# Replacements in a minibinder against a Clostridiaceae transcriptional repressor

The target was a transcriptional repressor from Clostridiaceae bacterium.

Target sequence: MTDQIKNLKETLQAKNIRLSHQRLKVLEYLAQNKTHPSADEIYSALQKDLPSLSRATVYNTLHMLQEAGLVNVVSIEDSENRYEILTESHGHFQCTSCKKIFDFSLNMKEIESTDLADFEIKERDVYFRGLCPDCCEAGRKTSHK

Starting binder sequence: QRRFPHLSEEELDRRADEVLERYQHNPRFMRRVHRMPPAHFAERLILLGAVMDGRSPAAVIAQ

Predicted complex (target, then binder):
Amino acid sequence: MTDQIKNLKETLQAKNIRLSHQRLKVLEYLAQNKTHPSADEIYSALQKDLPSLSRATVYNTLHMLQEAGLVNVVSIEDSENRYEILTESHGHFQCTSCKKIFDFSLNMKEIESTDLADFEIKERDVYFRGLCPDCCEAGRKTSHK
Amino acid sequence: QRRFPHLSEEELDRRADEVLERYQHNPRFMRRVHRMPPAHFAERLILLGAVMDGRSPAAVIAQ
């Protein structure tokens, strides 16, 4: 946790990006909360300690961090954008029942197709939709028993 | 290119937040917000709000 935040601050300095105290708190919130929050959730959580925080500051900060490659946007369906610290490549699974998002590890480099042999792939995103174990088990228990 | 050179960043953010508060439940507005680049973000919001209000951008800039 603290090491991730320290590494993020070093990356910002290397990119000549300076963050105000409020904007640094947005970054720290994402590093400390792996819940894939929306901008409104980030705003509501931080406003308690930063009463002068504006929604515009939160959105602008997230867009700056995304452009800098420090934050990833998770957008599944037409749902509200959610945010996470960009670290190692990983996939996202959304349960269509409870709407929770689960991270999972995979080797993105092994996801290839000969149909793309002459293409330059700049970005890989993997997401699945279905039922998480809890929702799948709940459905089985209510069907005929 | 700054459109509101007489306003501080704090004042720009305050005006932009008023626009977000007014239009945050409008899907067309929010699709524009999500596509905005970070450069001059608050100014872009203020001007989008002027368009949504049917106001002249020049009048908004003069304030």

All structures and binding effects here were model predictions, so experiments might show something different.

## Mutant 1: P38S

Swapping in P38S gave a far stronger predicted binder. This binder loop position still lay against target H63 and M64, but exchanged a backbone hydrogen bond to target N60 for backbone and side-chain bonds to E67. Serine has the backbone NH that proline lacks, which may have favored this arrangement. The mutant became the running best.

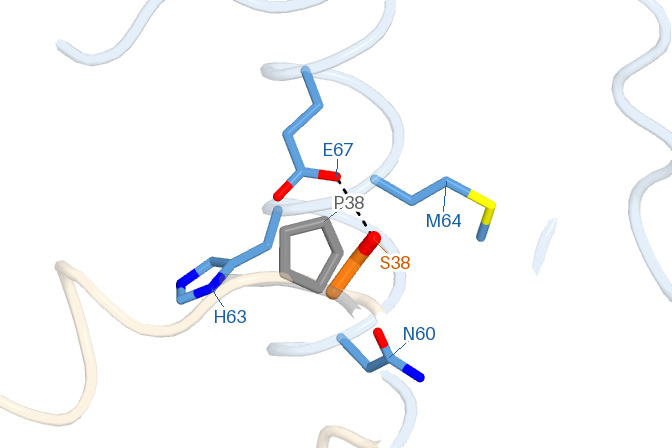
P38S with target N60, H63, M64 and E67, showing the old side chain in gray, the new in orange and target residues in blue. Throughout, dashed lines are the polar contacts of just the one model drawn; the description keeps to bonds found in a majority of the models.

## Mutant 2: V33A

On this prediction, V33A made binding far weaker. Valine in binder helix 2 had rested against target Y59, whereas the shorter alanine only grazed target H63. Binder D13 also lost its hydrogen bond to target T57. V33 stayed.

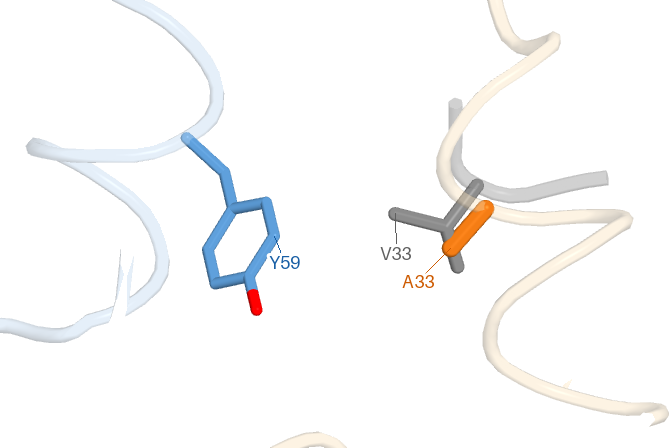
V33A with target Y59.

## Mutant 3: V33H

The predicted affinity with V33H trailed that of the running best by a wide margin. The complex could not be modelled reliably, leaving the new contacts unknown. A larger, polar ring may have fitted poorly where valine met target Y59.

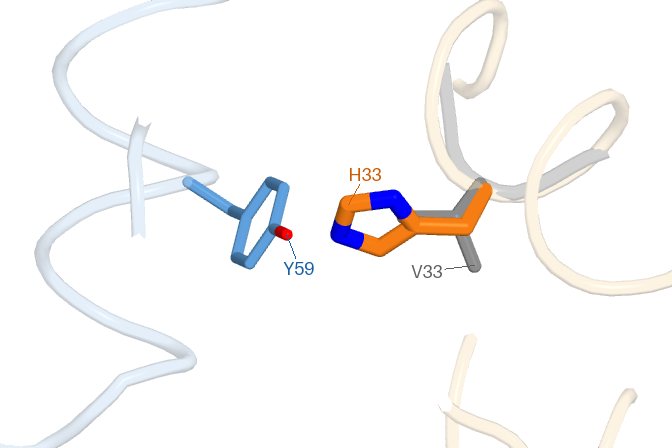
V33H laid onto the earlier design's pose, with target Y59.

## Mutant 4: Q24E

Predicted affinity went up with Q24E. Glutamine in this binder loop had only brushed target D40, while glutamate formed a salt bridge with target R55. That apparently outweighed both the like charge of nearby D40 and the loss of contact between binder L20 and target A56. Q24E joined P38S in the running best.

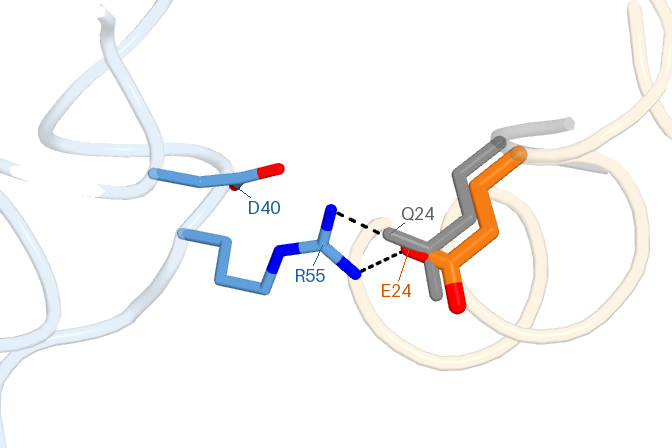
Q24E with target D40 and R55.

## Mutant 5: V33G

For the V33G mutant, the modelled interface bound far worse. No dependable binding arrangement emerged, but glycine has no side chain to offer target Y59. Together with alanine and histidine, it suggested that this position needed valine's size and nonpolar character.

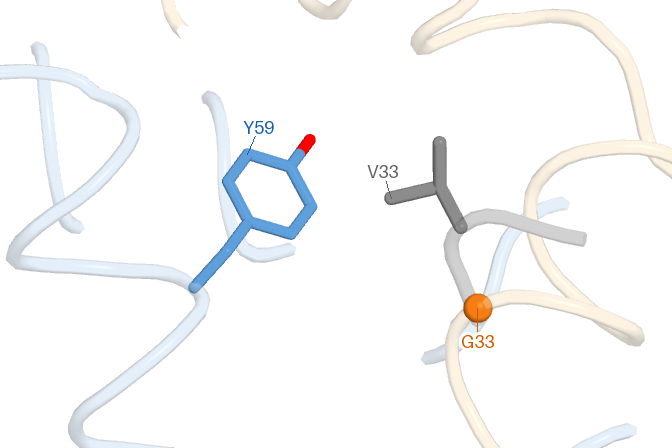
V33G with target Y59.

## Mutant 6: R31K

With R31K swapped in, the design was predicted to bind much like the running best. Neither side chain made lasting contact with the target from this spot in binder helix 2, and the positive charge was preserved. R31 stayed.

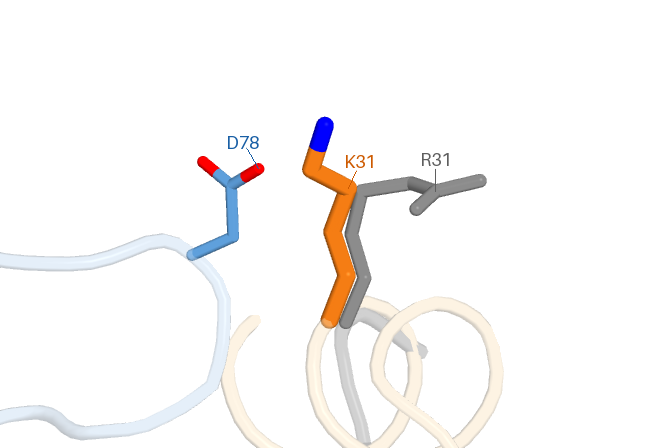
R31K with target D78.

## Mutant 7: S38A

By this prediction, S38A left binding about the same. Alanine lost the side-chain hydrogen bond to target E67 but kept the backbone bond and the contacts with target H63 and M64. The earlier gain therefore probably came from exchanging proline for a small residue with a free backbone NH, with little owed to the hydroxyl. S38 stayed.

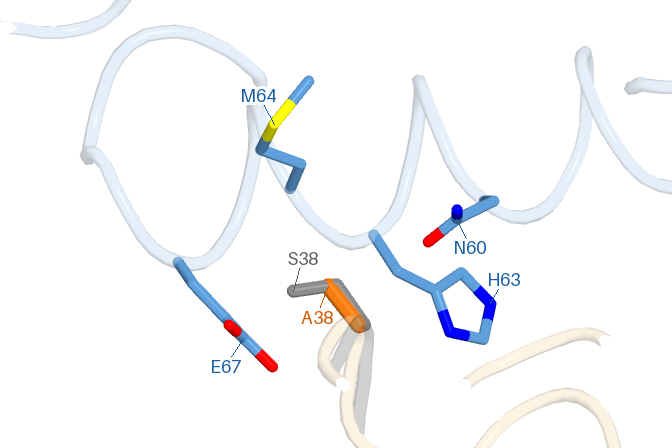
S38A with target N60, H63, M64 and E67.

## Mutant 8: E24R and H34L

The computed affinity with E24R and H34L roughly equalled that of the running best. Reversing the charge at binder position 24 moved its salt bridge to target D40 and placed like charge beside target R55. In helix 2, histidine had touched target N81, and leucine added Y59, S79 and E80.

Elsewhere, binder L20 regained target A56 and binder E21 formed a salt bridge with target R55, while binder D17 and V33 lost their packing against target R55 and Y59, respectively. Gains and losses may have cancelled. Neither replacement was kept.

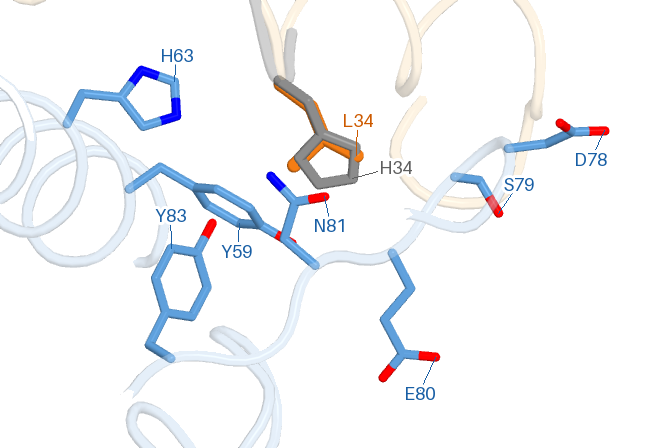
H34L with target Y59, H63, D78, S79, E80, N81 and Y83.

## Mutant 9: L20S

Predicted affinity fell sharply with L20S. Leucine in binder helix 1 had nestled against target R55 and Y59, and the serine mutant could not be placed with confidence. A small polar side chain probably could not supply the same nonpolar surface, and L20 stayed.

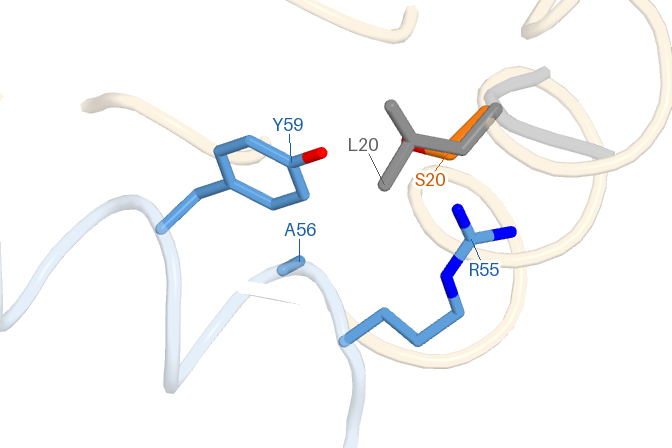
L20S laid onto the earlier design's pose, with target R55, A56 and Y59.

## Mutant 10: D13N and R44N

For the mutant carrying D13N and R44N, the modelled interface bound better. Position 13 in binder helix 1 kept its hydrogen bond to target T57 and shifted its packing from target S54 to A56. Position 44 in helix 3 had no consistent target contact before or after. These contacts did not clearly explain the gain, and neither replacement could be credited alone. Both entered the running best.

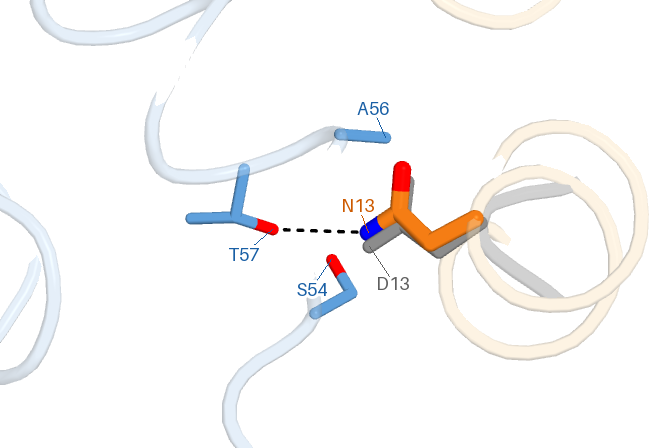
D13N with target S54, A56 and T57.

## Mutant 11: D17G

Swapping in D17G gave a much weaker predicted binder. Aspartate in binder helix 1 had lain against target S54 and R55 and hydrogen-bonded to the backbone of R55 and A56. A carboxylate suits such a site at the start of a helix, where backbone NH groups are exposed. Glycine only skimmed A56, and binder N13 lost its bond to target T57. Added contacts from binder L20 to target A56 and binder H34 to target Y59 evidently did not compensate.

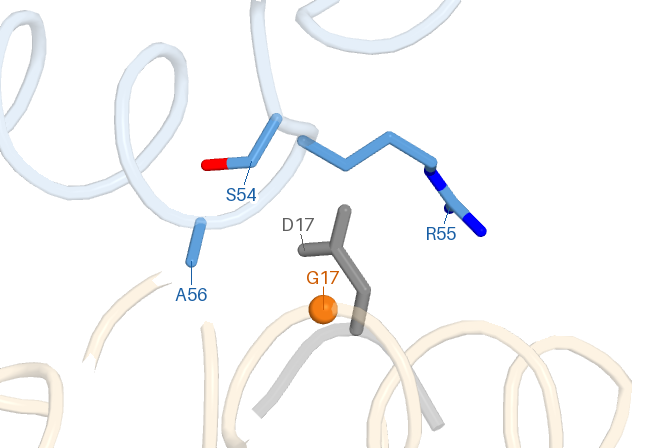
D17G with target S54, R55 and A56.

## Mutant 12: L20G and F41E

On this prediction, L20G with F41E made binding far weaker. The binder sat differently, with glycine giving up leucine's contacts with target R55 and Y59 and scarcely reaching S54 and A56. Phenylalanine in binder helix 3 had covered target Y59, N60 and H63. Glutamate instead met N60, H63 and M64, hydrogen-bonding to N60 and M64. Losing two hydrophobic partners of Y59 was a plausible cause, though their shares could not be separated.

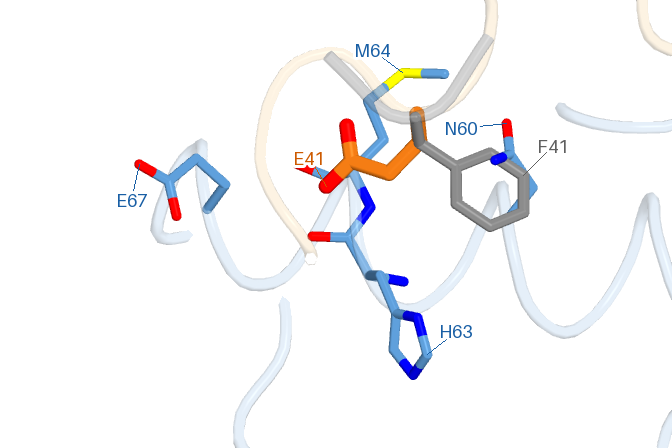
F41E with target N60, H63, M64 and E67, with the old binder laid onto the new pose.

## Mutant 13: E24Q and F41V

The expected affinity with E24Q and F41V lagged far behind that of the running best. Glutamine lost the salt bridge to target R55, and valine reached only target N60, leaving Y59 and H63. Binder E21 gained a salt bridge to R55, and binder S38 a backbone hydrogen bond to N60. Since E24Q undid an earlier gain, the smaller side chain at 41 could not take all the blame.

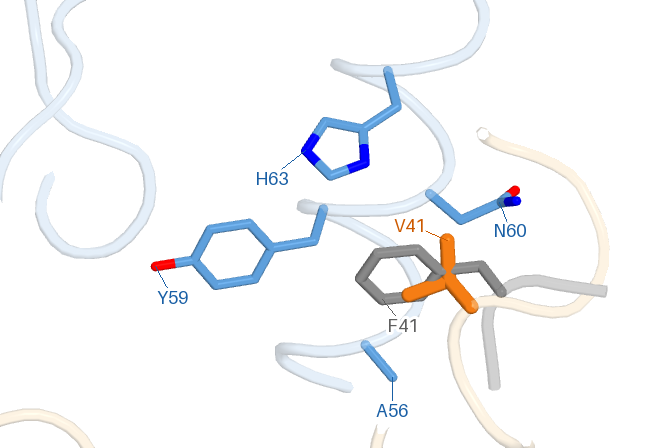
F41V with target A56, Y59, N60 and H63.

## Mutant 14: H34E

Predicted affinity stayed about flat with H34E. Like histidine, glutamate touched target N81. It added hydrogen bonds involving its own backbone with target H63 and the backbone of target N81, but also lay against the negatively charged target E80. Repulsion may have offset the new bonds. H34 stayed.

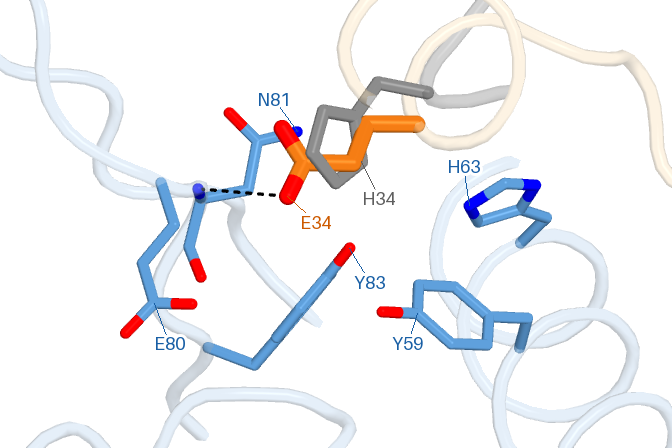
H34E with target Y59, H63, E80, N81 and Y83.

## Mutant 15: D17R

For the D17R mutant, the computed interface bound far worse. No trustworthy placement was found. Arginine's side chain cannot accept the hydrogen bonds that aspartate took from the target backbone, and target R55 may also have repelled it. D17 stayed.

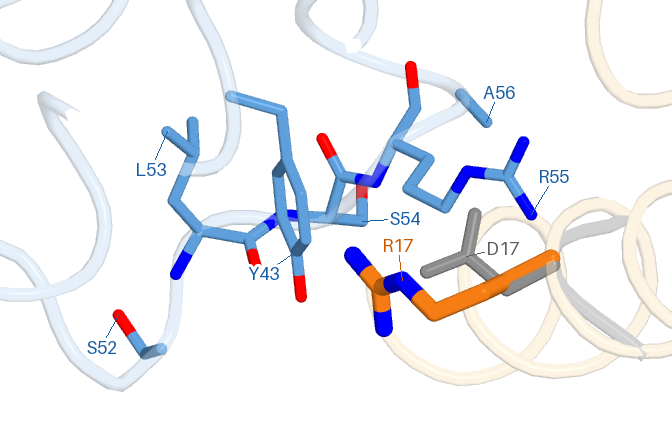
D17R laid onto the earlier design's pose, with target Y43, S52, L53, S54, R55 and A56.

## Mutant 16: E21Q

Swapping in E21Q left predicted binding level with the running best. This glutamate in binder helix 1 had formed a salt bridge with target R55 in the starting design, but by now only brushed it, as did glutamine. Its charge seemed dispensable while binder E24 paired with R55. E21 stayed.

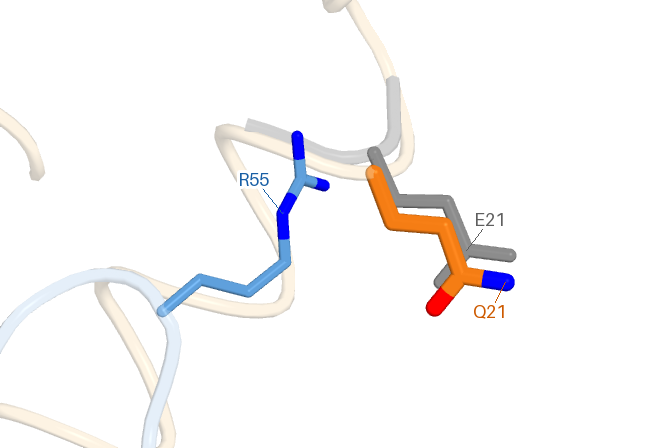
E21Q with target R55.

## Mutant 17: N13L and M36N

By this prediction, N13L with M36N made binding much weaker. Leucine lost the hydrogen bond to target T57 and the contact with A56, touching N60 instead. Binder loop position 36 lost its backbone hydrogen bond to target H63 and only grazed target N81. Either replacement could have driven the decline, and neither was kept.

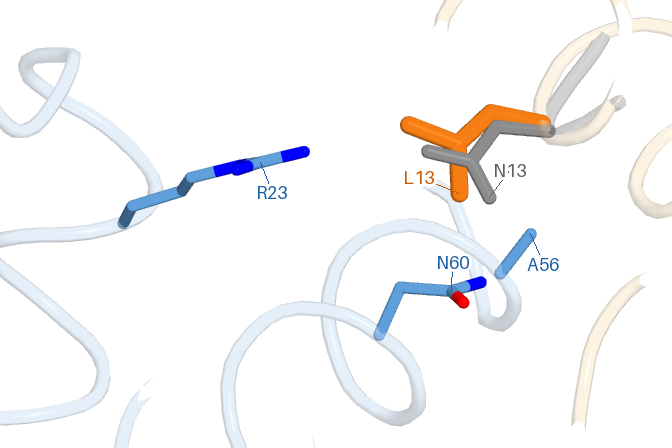
N13L with target R23, A56 and N60, with the old binder laid onto the new pose.

## The final design and the target's preferences

The best design overall was mutant 10, carrying D13N, Q24E, P38S and R44N. It was predicted to bind far better than the starting design, with a confidently modelled interface.

Final binder sequence: QRRFPHLSEEELNRRADEVLERYEHNPRFMRRVHRMPSAHFAENLILLGAVMDGRSPAAVIAQ

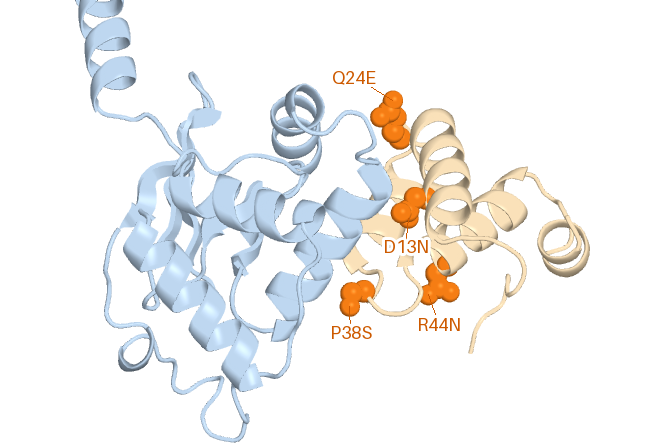
The final complex, with the target in pale blue, the binder in pale orange and side chains that differ from the start as orange spheres.

The predictions favored a hydrophobic cluster around target Y59, made of binder L20, M30, V33 and F41. The evidence was clearest for leucine at 20 and valine at 33, since F41 changed only in double mutants and M30 never changed.

Around that cluster, they favored binder D17 against the backbone of target R55 and A56, and glutamate over glutamine at binder 24 to pair with R55. Serine or alanine suited binder 38, beside target H63, M64 and E67. Hydrogen bonds from binder N13 to target T57 and from the binder M36 backbone to target H63 also seemed worth preserving, though neither was tested in isolation.

Binder positions 21, 31 and 34 tolerated the replacements tried. The predictions disfavored proline at 38, glycine or arginine at 17, and smaller or more polar side chains in the cluster around target Y59.